The target was flagellar assembly protein H from Eubacteriales, and the sequence used may represent a single domain of it. The site was a largely helical surface in which isoleucines lay among glutamates, arginines and lysines, together with a patch near the C-terminus.

Target sequence: MPTFGEAMMEVMEYEAKQKYLAIGKDEGKKEGRIEGLIEGRIEGREEEKVNGILKMAEVLRSLNLSQTEIIEKIQKSYSMSYDEIHMIIS

The starting design, a 93-residue minibinder: GYLIFVAIALKKERDEGLKVLESLRKEFGIELEPNVSILNAGEGEDEEDDEDIQLAEIRFKIPEDKAEAFKEKFKEAMSPYKTWRVKLIKLNN

Structure prediction before any mutation:
């Protein structure tokens, strides 16, 4: 049978372990959310998006549209700002 | 030429990443200003105490002869941090 002091130490050790496990779980959840955001943007086809924009601009130029008209048409197909598209196609 | 694409998920790492990018742009003589987009992390019911998380996307054109060296120096400077990625995308225009 443990002494009172031994029982108190066992309770304190248990509570410290539970706090440590909860901290690790919270950090893992946050880390997974961060990785998902990053993976979705880098591994989520940024190169395919850029290549699609370039191809669409090539076609629209062959139809003699102005650069502003080209960018505005591309914006209907891609969720990107005017300035972002301008940077890519210019 | 290339488009350099940088994504950074933490505000503190974003602030450092922007400083690194500005310093490297000066070193490499790149005068075009980056396009910087700040994205919300989402609004789901699990979004609590997320003040540190805010995705940033940085894009700018970089000359072909400078692109790989720039990317490698960025990776070296940002090696203490972990919530970023960098990619070069060839522009065929």
């Amino acid at each position: 049978m443990p002494t009172f002091g031994e029982a108190m130490m066992e309770v304190m050790e248990y509570e410290a372990k539970q706090k440590y496990l909860a901290i690790g779980k919270d950090e893992g959840k946050k880390e997974g959310r961060i990785e998902g955001l990053i993976e979705g943007r880098i591994e989520g086809r940024e190169e395919e998006k850029v290549n699609g924009i370039l191809k669409m601009a090539e076609v629209l130029r062959s139809l003699n549209l102005s650069q502003t008209e080209i960018i505005e048409k591309i914006q209907k197909s891609y969720s990107m700002s005017y300035d972002e598209i301008h940077m890519i196609i210019s | 030429g290339y488009l350099i694409f940088v994504a950074i998920a933490l505000k503190k790492e974003r602030d450092e990443g922007l400083k690194v990018l500005e310093s490297l742009r000066k070193e490499f003589g790149i005068e075009l200003e980056p396009n910087v987009s700040i994205l919300n992390a989402g609004e789901g019911e699990d979004e609590e105490d997320d003040e540190d998380i805010q995705l940033a996307e940085i894009r700018f054109k970089i000359p072909e002869d400078k692109a790989e060296a720039f990317k490698e120096k960025f990776k070296e400077a940002m090696s203490p941090y972990k919530t970023w990625r960098v990619k070069l995308i060839k522009l065929n225009n």

All structures and changes in binding described here were predicted, and none was measured.

The starting binder presented a four-stranded sheet to the target. Its Phe5, Ala7, Ala9 and Leu10, on the first strand, covered a ridge formed by target Ile34, Ile38 and Ile42. Binder Glu57, Arg59, Arg85 and Lys87 made salt bridges alongside, while binder Asn35, Ser37 and Lys61 met the C-terminal patch. Each variant was compared with the parent sequence, meaning the best design at that point.

With I53A and I89V in place, the binder appeared in the prediction to underperform the parent sequence by a wide margin. Binder Ile53, in a loop, had rested against target Lys30 and Ile34, and binder Ile89, on the fourth strand, against target Glu46, Glu47 and Val50. Both replacements removed nonpolar surface, a plausible cause, but the variant could not be placed reliably on the target and their effects could not be separated.

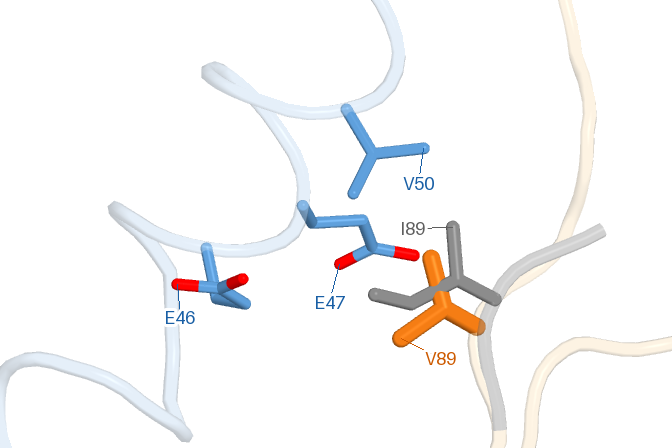
I89V beside target Glu46, Glu47 and Val50, with the old side chain in gray, the new one in orange and target residues in blue. In every panel, a dashed line is a polar contact in that particular model; the description keeps to bonds found in a majority of the models.

K90E with L91H: a worse predicted binder. In the binder's terminal loop, Lys90 had grazed target Asn51, and Leu91 had made light contact with target Val50, Leu54 and Ile88. No dependable pose emerged. Histidine may have suited that nonpolar patch less well, or the added negative charge may have been unwelcome near an acidic target surface.

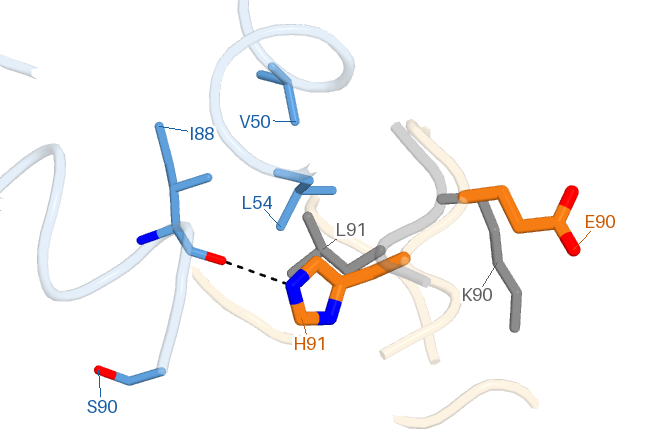
L91H and K90E with target Val50, Leu54, Ile88 and Ser90.

The computed effect of I53A and F60D on binding was strongly negative. Alanine again shortened the side chain that had met target Lys30 and Ile34, and the binding mode became uncertain. Binder Phe60, on the third strand, had only brushed target Met87, so any harm from aspartate, a charged residue and a poor strand former, may have come through the fold. I53A was never tested alone.

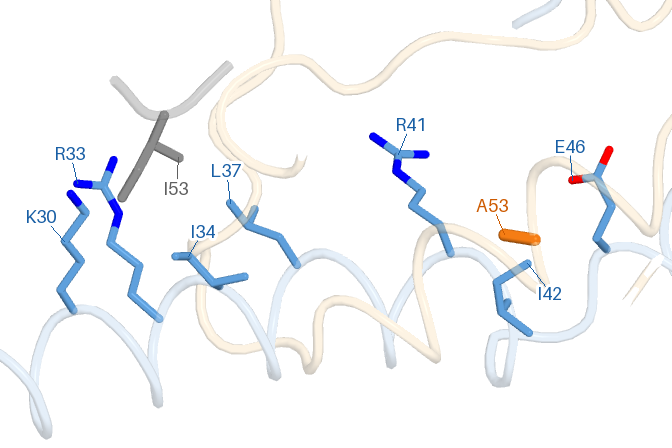
I53A, with the variant laid onto the parent's pose, near target Lys30, Arg33, Ile34 and Leu37.

Relative to the parent sequence, N35I and F60L strengthened the modelled association with the target. On the binder's second strand, Asn35 had lain against target Glu84 only, whereas Ile35 reached target Asp83, Glu84 and Met87. Binder Leu60 stayed as marginal as the phenylalanine had been. Binder Leu3 and Leu32 also closed onto target Met87 and binder Arg59 onto target Met80, although binder Ala7 left target Ile42. Better nonpolar cover of the methionines was a likely explanation, and both replacements were carried forward.

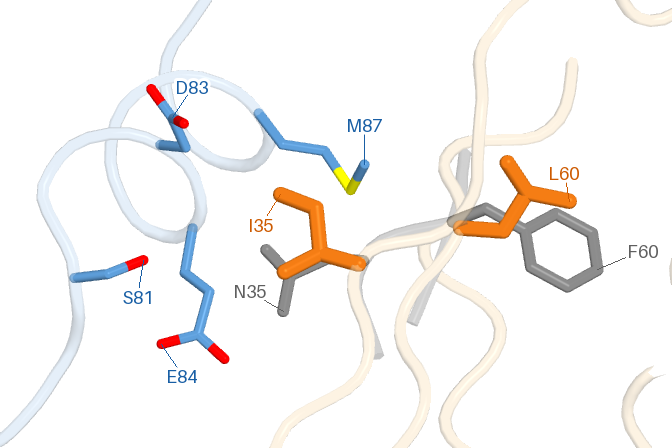
N35I and F60L with target Ser81, Asp83, Glu84 and Met87.

Relative to this new parent, A7V and K87R made an essentially equivalent binder in the prediction. Binder Val7 settled against target Ile38 and Arg41, which alanine had hardly reached. Binder Arg87 kept the lysine's salt bridge to target Glu47, leaned on target Ile42 and hydrogen-bonded to the target backbone at Ile42 and Glu43. The extra contacts brought no evident benefit, and the pair was not kept.

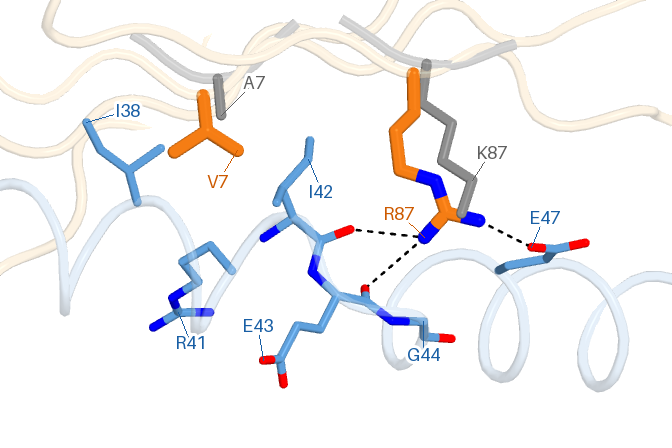
K87R and A7V with target Ile38, Arg41, Ile42, Glu43 and Glu47.

With D50E and I89W in place, the binder was predicted to roughly match the parent sequence, which was retained. Binder Trp89 met the same target residues as isoleucine had, Glu46, Glu47 and Val50, so the larger ring found no new partner. In the binder's second helix, Glu50 gave up the aspartate's faint contact with target Lys30 and Arg33. The pose shifted, bringing binder Ile8 onto target Ile38, Arg41 and Ile42 and drawing binder Leu3, Phe5 and Ala9 away from target Met87, Glu46 and Ile38, respectively.

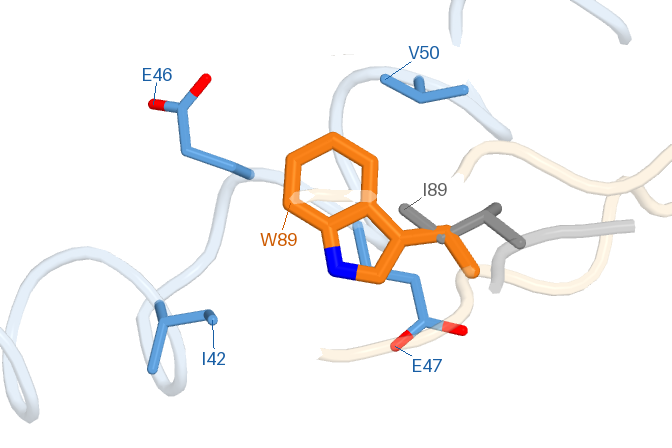
I89W with target Ile42, Glu46, Glu47 and Val50.

I8V with E57D: no appreciable change in predicted binding. Binder Val8 lay against target Ile38, Arg41 and Ile42, where the parent's isoleucine had only skimmed Ile38. The shorter binder Asp57 preserved the salt bridge to target Arg41, no longer packing against it or lying close to the like charge of target Glu46. Binder Val6 gained target Ile42, and binder Ile53 and Leu55 gained target Leu37, but the same contacts of binder Leu3, Phe5 and Ala9 were lost. Gains and losses may have cancelled, and neither replacement was kept.

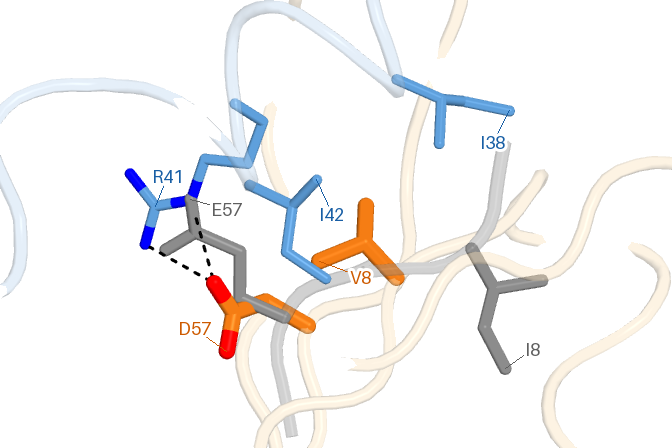
I8V and E57D with target Ile38, Arg41 and Ile42.

The effect of G17A and I35V on modelled binding was negative. Binder position 17, in the first helix, had no lasting contact with the target before or after, and binder Val35 still met target Asp83, Glu84 and Met87. The first strand traded contacts much as it had in the two preceding variants, so the contacts did not explain the decline. Valine may have filled the patch less completely, or the alanine's methyl group may have crowded the binder's fold.

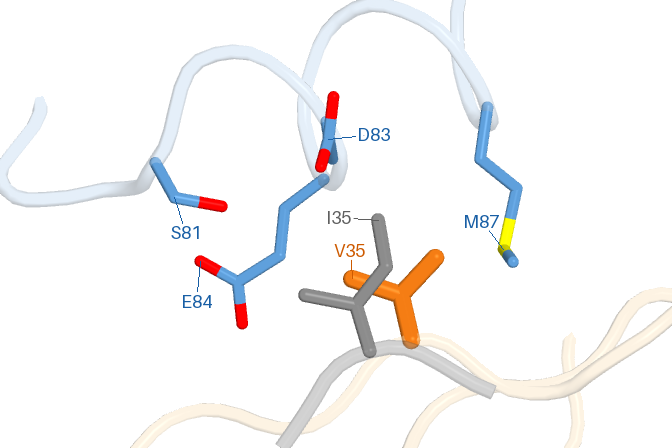
I35V with target Ser81, Asp83, Glu84 and Met87.

Relative to the parent sequence, L60R and I89Y weakened the predicted association. Binder Tyr89 held on to target Glu46 and Glu47 but lost Val50, the isoleucine's nonpolar partner. Binder Arg60 remained at the fringe of target Met87, while binder Leu3 and Leu32 came off that methionine and binder Arg59 came off target Met80. Either loss of hydrophobic packing could have outweighed a new contact between binder Lys87 and target Ile42.

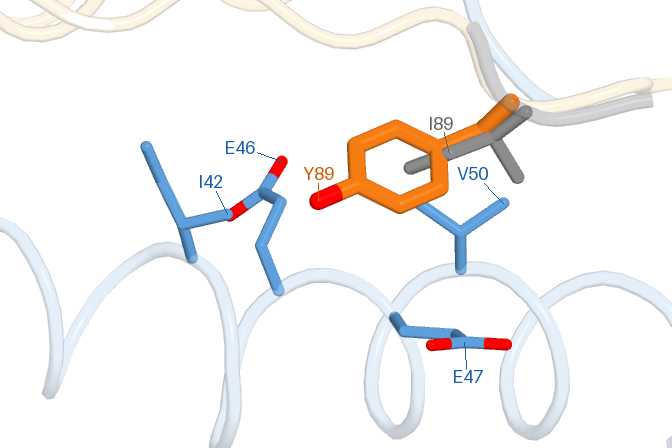
I89Y with target Ile42, Glu46, Glu47 and Val50.

Compared with the parent sequence, I4L and I8E made the design a better predicted binder of the target. Binder Ile4 had had no stable partner, but Leu4 took over from its neighbour Leu3 on target Met87. Binder Glu8, replacing a scarcely engaged isoleucine, formed a salt bridge with target Arg41 and lay against Ile42, though near the like charge of Glu46. Binder Val6 and Leu55 gained target Ile42 and Ile38, respectively, as binder Phe5 and Ala9 lost contacts. The salt bridge, the new packing or both may have helped, and both replacements entered the parent sequence.

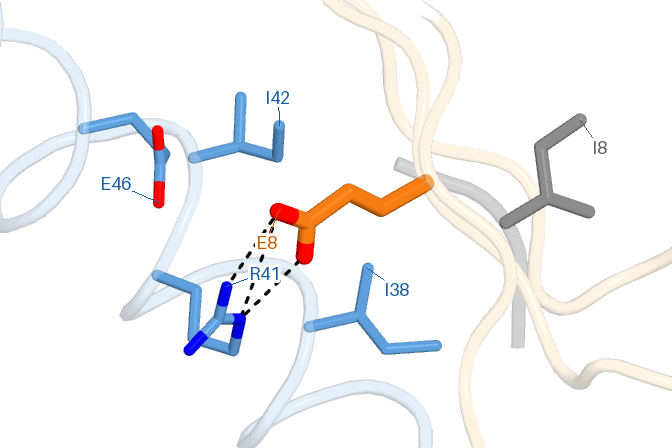
I8E with target Ile38, Arg41, Ile42 and Glu46.

With D50L, K61P and K82Q in place, the binder was predicted to fall far short of the parent sequence. Binder Lys61 had packed against target Met87 and hydrogen-bonded to the target backbone at Met87 and Ser90. Binder Asp50 had made no steady contact, and binder Lys82 only slight ones with target Glu31 and Glu35. Proline, which cannot donate hydrogen bonds and tends to disrupt strands, was the natural suspect, but with three replacements and no trustworthy pose this remained an inference.

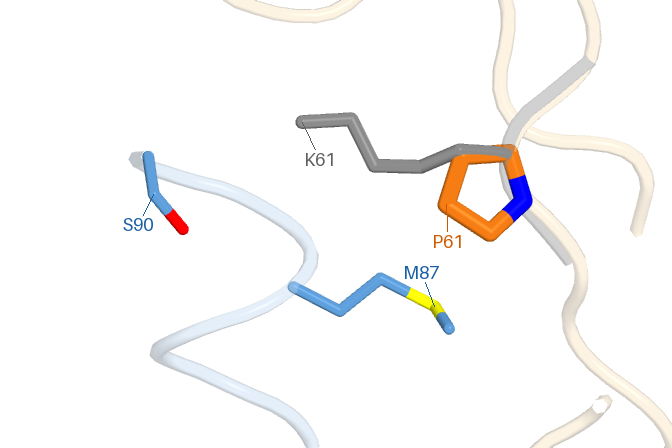
K61P, with the variant laid onto the parent's pose, beside target Met87 and Ser90.

A9V with L39Y: a much worse binder by prediction. Binder Val9 lost the alanine's light touch on target Ile38. On the second strand, binder Tyr39 packed against and hydrogen-bonded to target Arg41, which leucine had barely reached. Elsewhere, binder Val6 left target Ile42 and binder Asp49 approached the like-charged target Asp26, while binder Glu51 and Ile53 gained target Lys30 and Ile34. These mixed changes did not account for so large a drop.

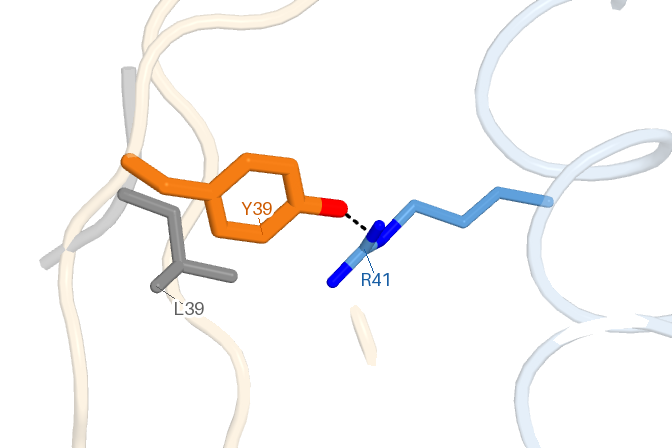
L39Y beside target Arg41.

The predicted effect of V6L, E33I and K61W on binding was severely negative. Binder Val6 had sat on target Ile42, and binder Glu33, in a loop, at the edge of target Met87. No convincing complex was obtained. Tryptophan would be unlikely to reproduce the bonds from binder Lys61 to the target backbone. This second large loss involving that lysine suggested that it mattered, although neither variant isolated it.

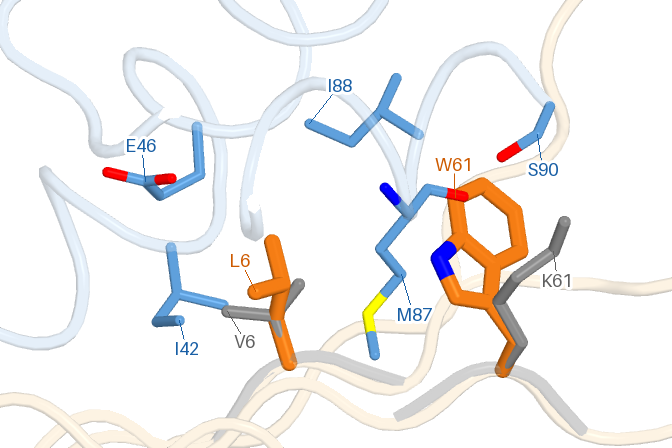
K61W and V6L, with the variant laid onto the parent's pose, near target Ile42, Glu46, Met87 and Ser90.

Relative to the parent sequence, L10E and L55V weakened the computed association. Binder Leu10 had covered target Ile34 and binder Leu55 target Ile38, and neither new side chain kept a steady contact. Glutamate was probably too polar for the ridge and valine too short to reach it. The first strand also fell back on binder Leu3 and Phe5, losing the packing of Leu4 and Val6 and the salt bridge from Glu8 to target Arg41.

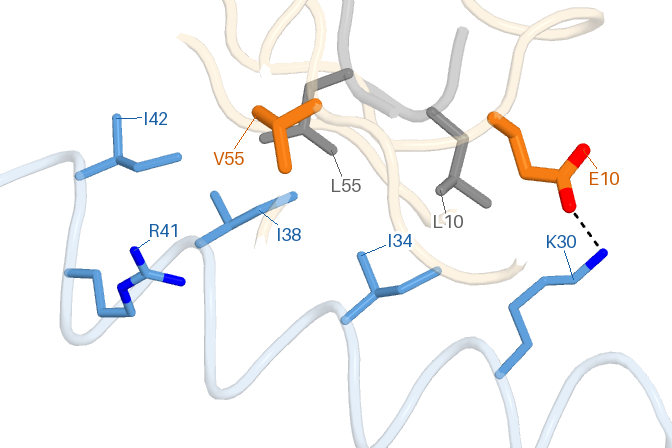
L55V and L10E with target Lys30, Ile34, Ile38, Arg41 and Ile42.

Against the parent sequence, E8W and E57S made the design a poorer binder in the model. Both binder glutamates had formed salt bridges with target Arg41. Binder Trp8 spread across target Ile38, Ile42, Glu43 and Glu46, but binder Ser57 found no partner, and binder Val6, Arg85 and Lys87 all lost their packing on target Ile42. Removing both bridges, or crowding those neighbours with the ring, may have cost more than was gained by easing repulsion from target Glu46.

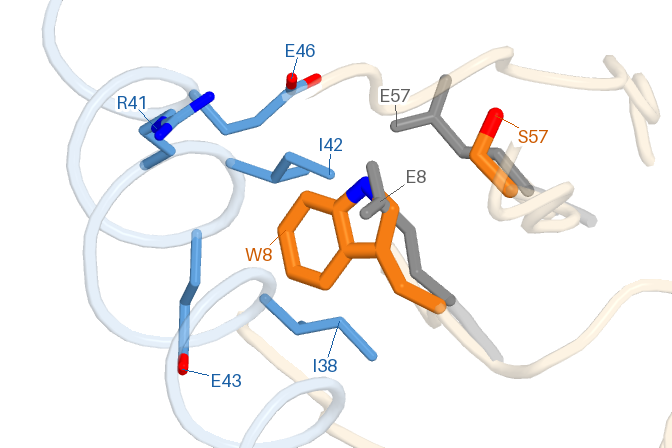
E8W and E57S with target Ile38, Arg41, Ile42, Glu43 and Glu46.

With S37M and T83W in place, the binder was expected to bind far less well than the parent sequence. Binder Met37 exchanged the serine's hydrogen bond to target Glu84 for simple packing. In a binder loop, Trp83 pressed on target Glu31, Ile34 and Glu35, where threonine had made only glancing contacts. Binder Ile53 gained target Ile34, and binder Lys87 lost a salt bridge to target Glu43. Covering carboxylates with large nonpolar groups while removing polar partners may explain the result.

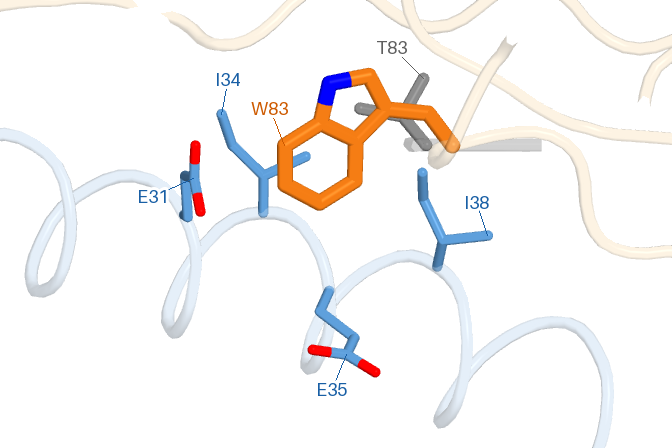
T83W with target Glu31, Ile34, Glu35 and Ile38.

E8I with L39V and V86S: a better predicted binder. Binder Ile8 gave up the glutamate's salt bridge but lay against target Ile38, Arg41, Ile42 and Glu46, with no like charge to repel the last. Binder Val39 and Ser86 stayed peripheral to target Arg41 and Ile42, respectively. Binder Val6 moved from target Ile42 to Glu46, binder Leu55 and Arg59 gained target Arg41 and Met80, and binder Arg85 lost its bridge to target Glu35. Isoleucine seemed to fit position 8 better than it had in the earlier parent, though the other replacements may have contributed. All three were kept.

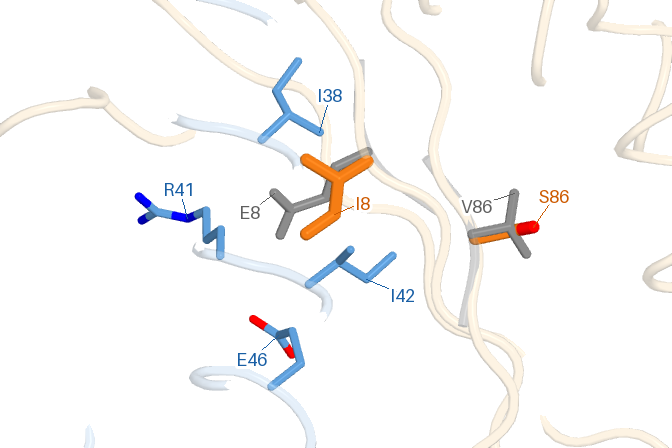
E8I and V86S with target Ile38, Arg41, Ile42 and Glu46.

This last variant was the best overall, and was predicted to bind far better than the starting design. It carried I4L, N35I, L39V, F60L and V86S, with position 8 back at its original isoleucine.

Its sequence: GYLLFVAIALKKERDEGLKVLESLRKEFGIELEPIVSIVNAGEGEDEEDDEDIQLAEIRLKIPEDKAEAFKEKFKEAMSPYKTWRSKLIKLNN

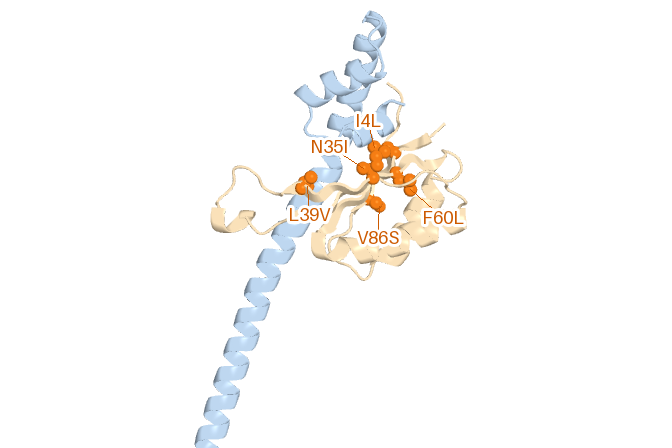
The whole final complex, with the target in pale blue, the binder in pale orange and side chains that differ from the start as orange spheres.

The predictions favored a sheet that laid medium-sized aliphatic side chains along the target's isoleucine ridge and beside it: binder Leu10 on target Ile34, binder Ile8 and Leu55 around target Ile38 and Arg41, and binder Val6 and Ile89 by target Glu46, with the latter reaching target Val50. At the C-terminal patch they favored nonpolar cover of target Met87 by binder Leu4 and Ile35, a small hydrogen-bonding residue at binder position 37 for target Glu84, and lysine at binder position 61 for the target backbone. Complementary charges bordered these patches in the best model, with an acid at binder position 57 for target Arg41, binder Arg59 for target Glu46 and Glu84, and binder Lys82, Arg85 and Lys87 for target Glu31, Glu39, Glu43 and Glu47.

Because replacements were always made in combination, the cautions for single positions remained provisional. The predictions disfavored variants that shortened binder Ile35, Ile53 or Leu55, put a charge at binder position 10 or 60, replaced binder Lys61, or left target Arg41 without an acidic partner. They also gave no reason to add bulk, since no variant that introduced tryptophan or tyrosine improved predicted binding, even when the ring made new contacts.